Scientist: The target is a Ref family recombination enhancement nuclease from Spongiibacteraceae, possibly just one domain of it: MTLVGRAPTREERLWMDRMVQVGCIVCRLYKKVYTPAEVHHLEGKVKPNAHLLTLPLCPCHHRLPGKAWVSRADGKKVFEAEFMPELDLLEITQALVEEMVLRGYLV

The starting design is a 72-residue minibinder: MDKAELAARAAAILFELEARRKGRRYTVEFERDEKGRVYGYILDENGRRVAEFKSKEEAIDELLKLARRLRQ

Structure prediction before any mutation:
Amino acid sequence: MTLVGRAPTREERLWMDRMVQVGCIVCRLYKKVYTPAEVHHLEGKVKPNAHLLTLPLCPCHHRLPGKAWVSRADGKKVFEAEFMPELDLLEITQALVEEMVLRGYLV
Amino acid sequence: MDKAELAARAAAILFELEARRKGRRYTVEFERDEKGRVYGYILDENGRRVAEFKSKEEAIDELLKLARRLRQ
């Protein structure tokens, strides 16, 4: 029986902290800048692995719609059409985090 | 997109980050040719191409090497 909506484990918290340290993955890919990020849960917070299915997105790309940019708040289809599938962004983020850990940028 | 292309984009971010830490403002861009093959290049802060990669595999290898050298 799986717990629903549970708090993240120590390893999951470490992963999400690394998301924040990386900064907004969209800003890094498309604007070539660092912007402080929030943690975006791709599949919500209820599923057992929900805390590993996360992306680092700045407030604008995550939850604040606007006329000059596309936000995840505009909807998944609109966001993915503008940038790329969320699972592709996750895989890029995972590869980047792996390299940064190996090189001592992240703990 | 395929895993090699995703890895190339991650390597590009790492290189850009390492360059910025050394006060250098390089960016990496990827494009597709008419046959769908991935092509990449490094731009300096004036937008001039200072390096080119003929494939995503070449980009991964070279960008990680460049990032490693910048770290040292």
């Amino acid at each position: 029986m799986t717990l629903v909506g549970r708090a993240p484990t120590r390893e999951e918290r470490l992963w999400m902290d690394r998301m924040v340290q990386v900064g907004c993955i969209v800003c890094r890919l498309y604007k070539k800048v660092y912007t402080p990020a929030e943690v975006h849960h791709l599949e919500g917070k209820v599923k057992p692995n929900a805390h590993l299915l996360t992306l680092p997105l700045c407030p604008c790309h995550h939850r604040l719609p606007g006329k000059a940019w596309v936000s995840r708040a505009d909807g998944k289809k609109v966001f993915e059409a503008e940038f790329m599938p969320e699972l592709d962004l996750l895989e890029i983020t995972q590869a980047l985090v792996e390299e940064m850990v190996l090189r001592g940028y992240l703990v | 997109m395929d895993k090699a292309e995703l890895a190339a984009r991650a390597a590009a971010i790492l290189f850009e980050l390492e360059a910025r830490r050394k006060g250098r403002r390089y960016t990496v861009e990827f494009e597709r040719d008419e046959k769908g093959r991935v092509y990449g290049y490094i731009l300096d802060e004036n937008g001039r191409r200072v390096a080119e990669f003929k494939s995503k595999e070449e980009a991964i290898d070279e960008l990680l090497k460049l990032a490693r050298r910048l770290r040292q």

Where do they meet?

Colleague: The binder's first helix lies across the target's L29, I92 and L96. At one end of the site are the target's acidic D88 and E91, and at the other its R103 and Y105, which the binder's second helix also reaches. A binder strand runs past the target's K32. All structures and outcomes here come from computation, not experiment.

Scientist: How would you describe the impact of R9Q, in the binder's first helix?

Colleague: Strongly negative, the prediction says. The binder's R9 rests against the target's I92, whereas the mutant has no reliable pose. Glutamine is shorter and uncharged, but without a pose I cannot say which difference matters.

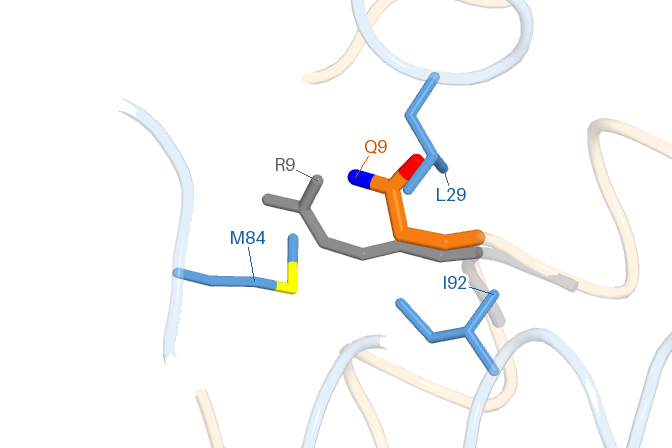
R9Q near the target's L29, M84 and I92, with the old side chain gray, the new one orange and target residues blue. Here and below, any dashes link polar atoms that lie close in one sampled model; the description keeps to bonds found in a majority of the models.

Scientist: Does R21F, farther along that helix, improve complementarity?

Colleague: No, predicted binding worsens sharply. The binder's R21 both lies against the target's Y105 and hydrogen bonds to it. A phenylalanine ring cannot make that bond, which may be why the mutant finds no convincing placement.

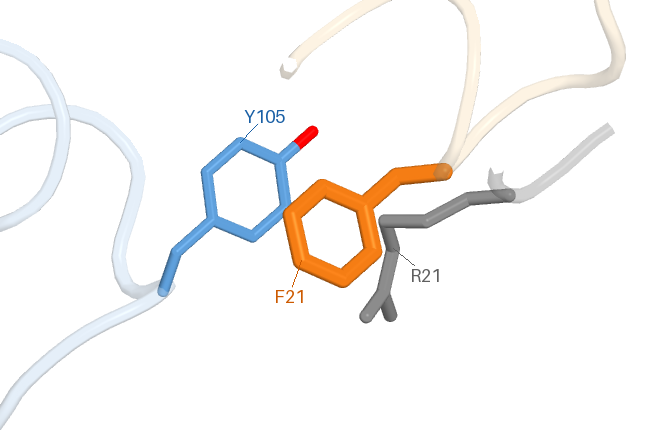
R21F beside the target's Y105.

Scientist: Do I13P and L17P together make the binder stick better?

Colleague: No, they are expected to make binding far worse. The binder's I13 sits against the target's R28, L29 and L96, and its L17 against Y105. With the prolines, no dependable complex emerges. Proline lacks the backbone NH that a helix needs, so the pair probably distorts the main binding helix.

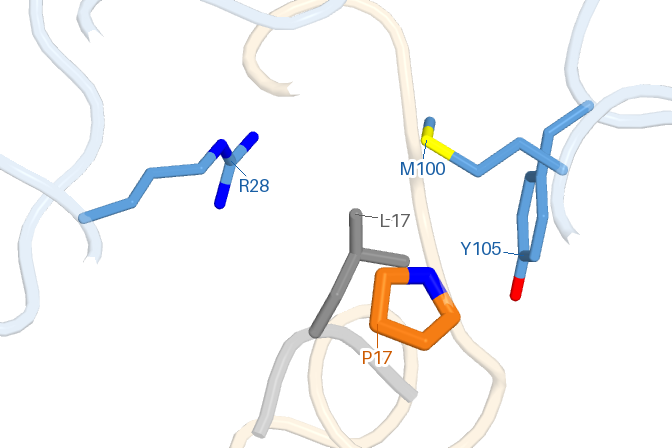
L17P, with the variant laid onto the earlier design's pose, near the target's R28, M100 and Y105.

Scientist: Does the mutant with L6A and A67I bind less well than the incumbent, our best design so far?

Colleague: No, it is predicted to bind better, and becomes the incumbent. In the first helix, L6 contacts the target's D88, E91 and I92, while alanine keeps only E91 and I92. In the second, A67 grazes the target's R103, and isoleucine brushes Y105 too. The binder's M1 also moves from the target's M84 toward I92, and its L14 from R103 to L96. Less bulk at one end and more at the other may seat the binder better, though this mutant cannot divide the credit.

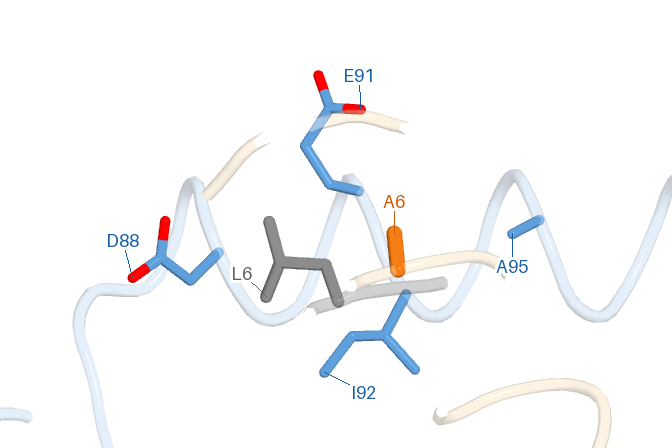
L6A among the target's D88, E91, I92 and A95.

Scientist: Does binding survive A6L with E29Q intact?

Colleague: No, it weakens greatly in the model. The binder's A6 touches the target's E91 and I92, and E29, on the binder's strand, forms a salt bridge with the target's K32. The mutant has no trustworthy pose. Restoring leucine may crowd the interface, and glutamine removes the charge pairing, so either could be responsible.

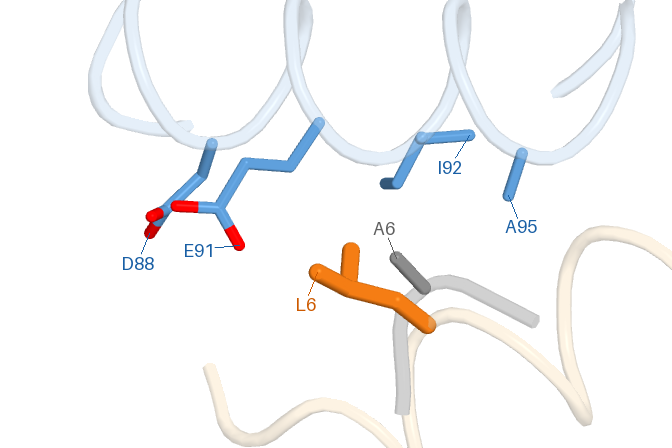
A6L alongside the target's D88, E91, I92 and A95.

Scientist: What impact does T27V have, on the same strand?

Colleague: Negligible, most likely, so the incumbent stays. Threonine and valine have similar branched shapes, and both are modelled against the target's K32. The hydroxyl seems to add little.

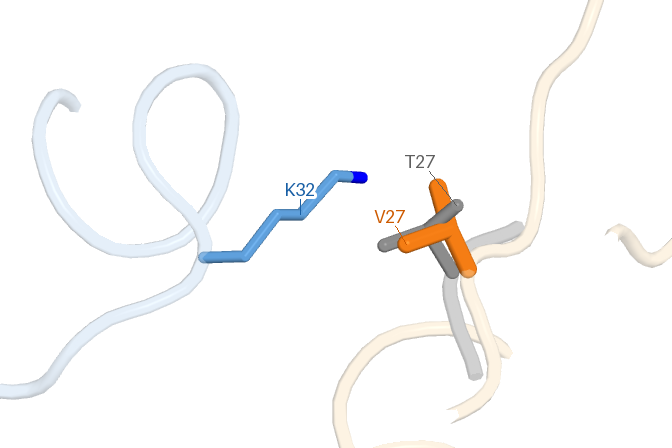
T27V next to the target's K32.

Scientist: Do R9L and R71E improve the fit?

Colleague: No, computed binding is about unchanged, and neither is kept. The binder's R71, in the second helix, hydrogen bonds to the backbone of the target's R103 and touches Y105, but puts two positive charges close together. Glutamate forms a salt bridge with R103 instead. The pose shifts, with position 9 moving from the target's I92 to L29, and the binder's M1 from D88 and I92 to L29 and Y30. One substitution could be offsetting the other.

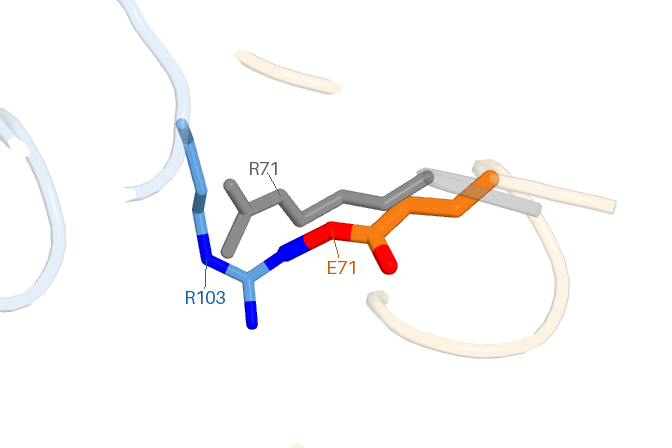
R71E near the target's R103, with the old binder laid onto the new pose.

Scientist: Does R71D alone make the binder stick better?

Colleague: Yes, it improves predicted binding, and this mutant takes over as incumbent. Aspartate gives up arginine's backbone hydrogen bond and Y105 contact, but turns repulsion from the target's R103 into a salt bridge. The pose shifts here too, and the binder's M1 settles against the target's L29 and Y30, hydrogen bonding to Y30 through backbone. The charge match is a plausible cause. Since glutamate came with R9L, I cannot say aspartate is the better acid.

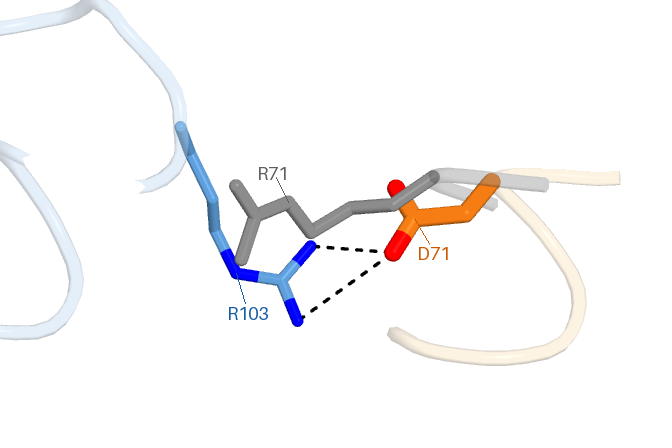
R71D and the target's R103, with the old binder laid onto the new pose.

Scientist: Does the mutant with A11Y and I67A bind less well than the incumbent?

Colleague: Yes, less well, by the prediction. Tyrosine in the first helix just reaches the target's R103, where A11 has no lasting contact, while position 67 loses its light touch on R103. The binder's L14 gains the target's M100, but its E18 and D71 both lose their salt bridges to R103, and E18 stops packing against Y105. Those losses probably outweigh the gains.

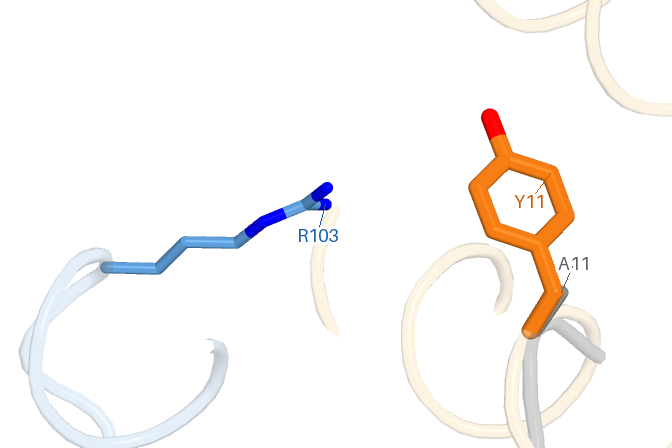
A11Y near the target's R103.

Scientist: Does binding come through L17M intact?

Colleague: Yes, it is predicted to stay about level, and the incumbent stands. Methionine preserves the packing and backbone hydrogen bond that the binder's L17 makes with the target's Y105. It also reaches M100, while the binder's I13 loses the target's L96. That looks like an even trade between hydrophobic contacts.

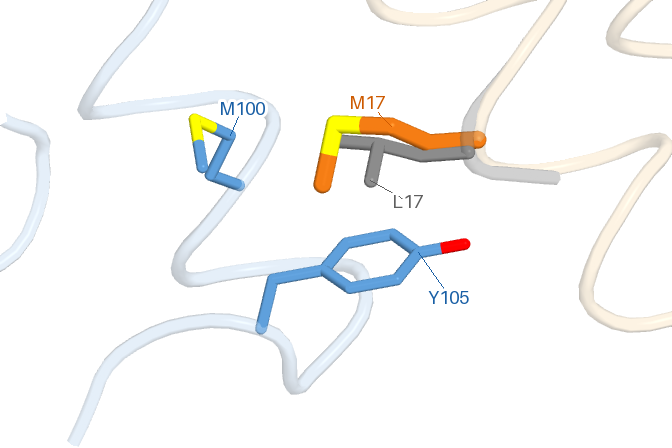
L17M beside the target's M100 and Y105.

Scientist: How would you describe the impact of R49V with I67A?

Colleague: Negative, most likely. Position 49, in a binder loop, has no steady contact with the target as either residue. Alanine at 67 again falls short of the target's R103 in the model, and D71 loses its salt bridge, although the binder's L14 now touches R103. I suspect I67A, which this mutant shares with the A11Y one.

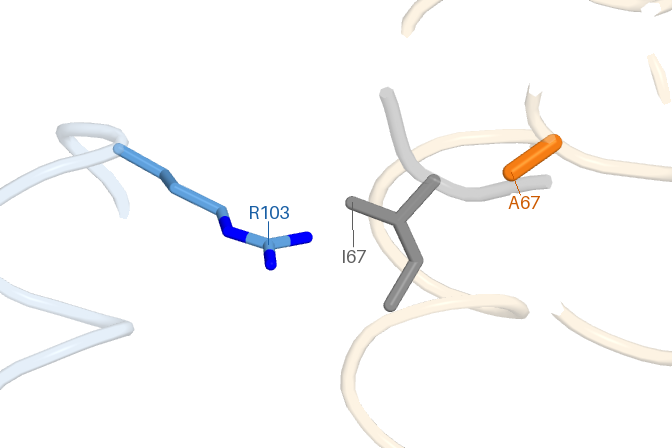
I67A near the target's R103.

Scientist: Does A7K, early in the first helix, improve complementarity?

Colleague: No, predicted binding is essentially unchanged, so it is not adopted. Alanine only grazes the target's I92, whereas lysine packs against it and forms a salt bridge with E91. But the binder's K3 loses its packing on those same residues, so one lysine seems to take over from the other.

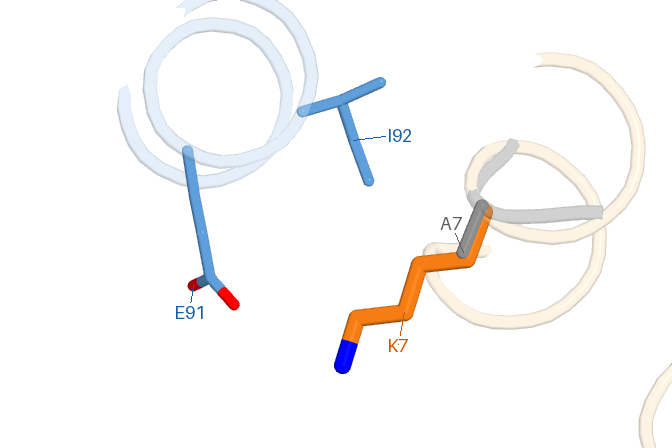
A7K beside the target's E91 and I92.

Scientist: Does I67A by itself make the binder stick better?

Colleague: No, the computed binding is worse, which shows that this substitution is enough to do harm. Beyond the faint contact with the target's R103, the salt bridges from the binder's E18 and D71 to R103 disappear, as does E18's packing against Y105. I infer that isoleucine's bulk helps hold this corner in position, despite touching the target so little.

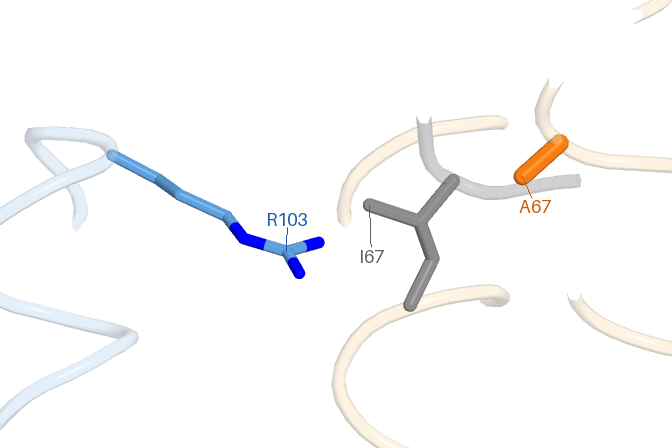
I67A on its own, with the target's R103.

Scientist: Does the R21M mutant bind less well than the incumbent?

Colleague: Yes, far less well, according to the model. In the incumbent, R21 lies against the target's Y105 and hydrogen bonds to the backbone of R103. Methionine keeps only the packing, and the binder's L17 and E18 lose their backbone hydrogen bonds with Y105. As with phenylalanine, a nonpolar side chain seems unable to replace arginine's polar tip.

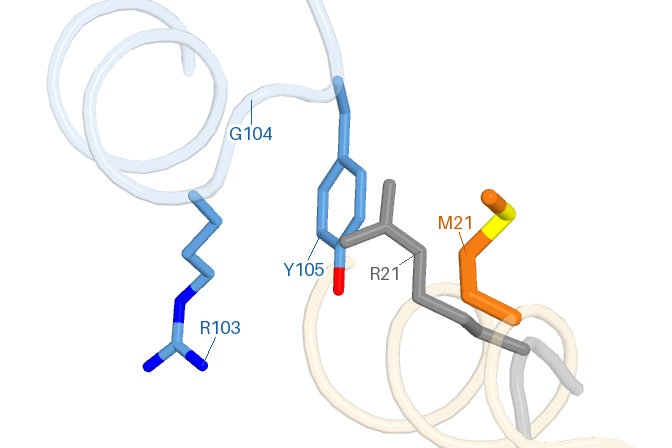
R21M near the target's R103, G104 and Y105.

Scientist: Does binding survive I13E with R21W?

Colleague: No, it is predicted to weaken severely, with no credible pose. The binder's I13 rests on the target's R28 and L96, so glutamate would put a charge against leucine. Tryptophan is unlikely to reproduce R21's hydrogen bond to the target's R103 backbone. Other substitutions at 21 do great harm alone, so the share due to I13E is unknown.

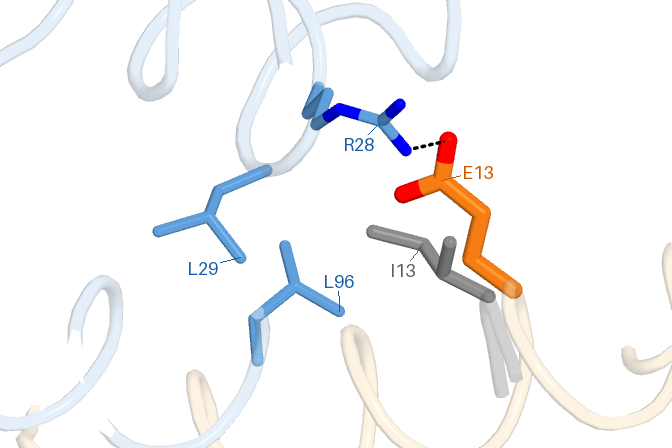
I13E among the target's R28, L29 and L96.

Scientist: What is the impact of R9N?

Colleague: Negative, by the prediction. In the incumbent's pose, the binder's R9 packs against the target's L29 and hydrogen bonds to its backbone, while asparagine scarcely reaches it. Glutamine also does badly here, whereas the mutant with leucine and R71E holds level. The position may need substantial nonpolar surface, which arginine's long stem supplies.

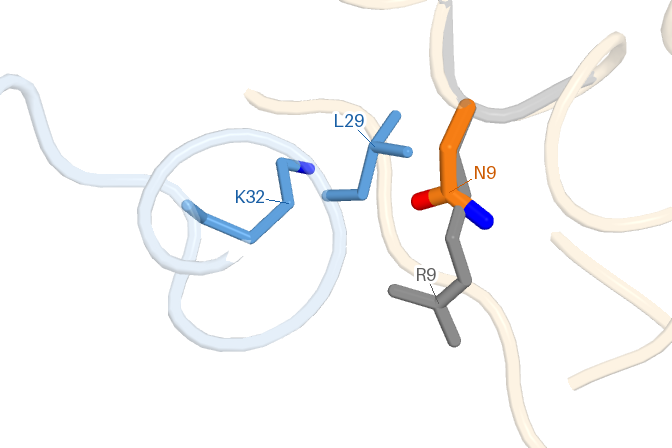
R9N near the target's L29 and K32.

Scientist: Does A6M give a better fit?

Colleague: No, modelled binding worsens greatly. The binder's A6 nestles against the target's M84 and I92, while methionine contacts D88, E91 and I92, as the original leucine does. The pose shifts, and the binder's M1 leaves the target's L29 and Y30 for D88. New contacts from the binder's R9 to I92 and A10 to L96 do not compensate. A large side chain here probably prevents the favored seating.

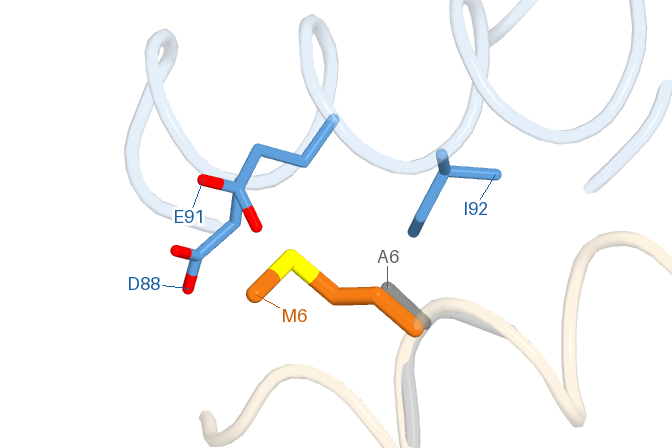
A6M by the target's D88, E91 and I92, with the old binder laid onto the new pose.

Scientist: Do A7K and I60A together make the binder stick better?

Colleague: No, predicted binding stays roughly where it is. Lysine again packs on the target's I92, this time without the E91 salt bridge, and the binder's R9 loses its hydrogen bond to the target's L29 backbone. Position 60, in the second helix, makes no lasting target contact either way.

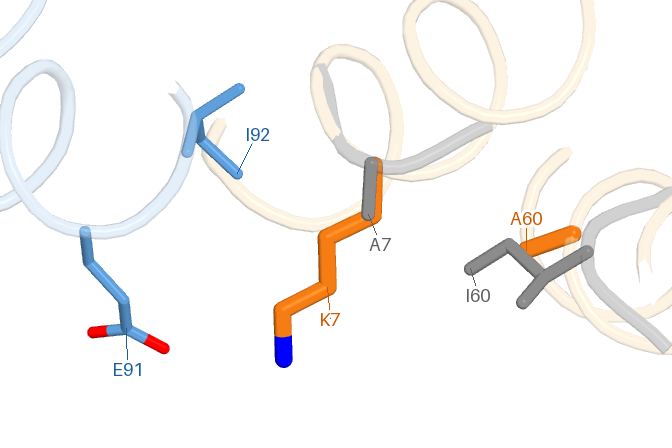
The A7K and I60A mutant, shown with the target's E91 and I92.

Scientist: Which design is best overall?

Colleague: The one carrying L6A, A67I and R71D, which has a confidently modelled interface and is predicted to bind far better than the start: MDKAEAAARAAAILFELEARRKGRRYTVEFERDEKGRVYGYILDENGRRVAEFKSKEEAIDELLKLIRRLDQ

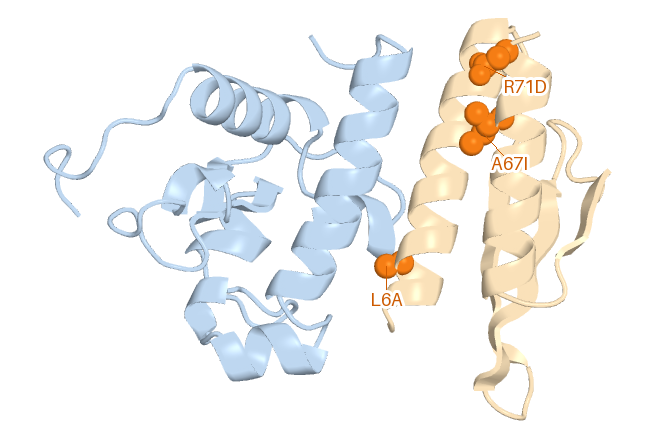
The whole final complex, with the target pale blue, the binder pale orange and side chains that differ from the start as orange spheres.

Scientist: What does this target want from a binder?

Colleague: The predictions favor an unbroken first helix, with hydrophobic I13 and L14 over the target's L96 and leucine or methionine at 17 against Y105. Around the target's R103 and Y105, they favor arginine at 21, an acid at 71 alongside E18, and isoleucine's bulk at 67. At the other end, they favor a small residue at 6 and arginine at 9 against the target's L29. The best model also pairs the binder's K3 with the target's D88 and E91, and its E16 and E29 with K32, though no mutant tests those residues alone.

They argue against prolines in that helix, bulk at 6, short amides at 9, nonpolar replacements at 21, alanine at 67 and a positive charge at 71.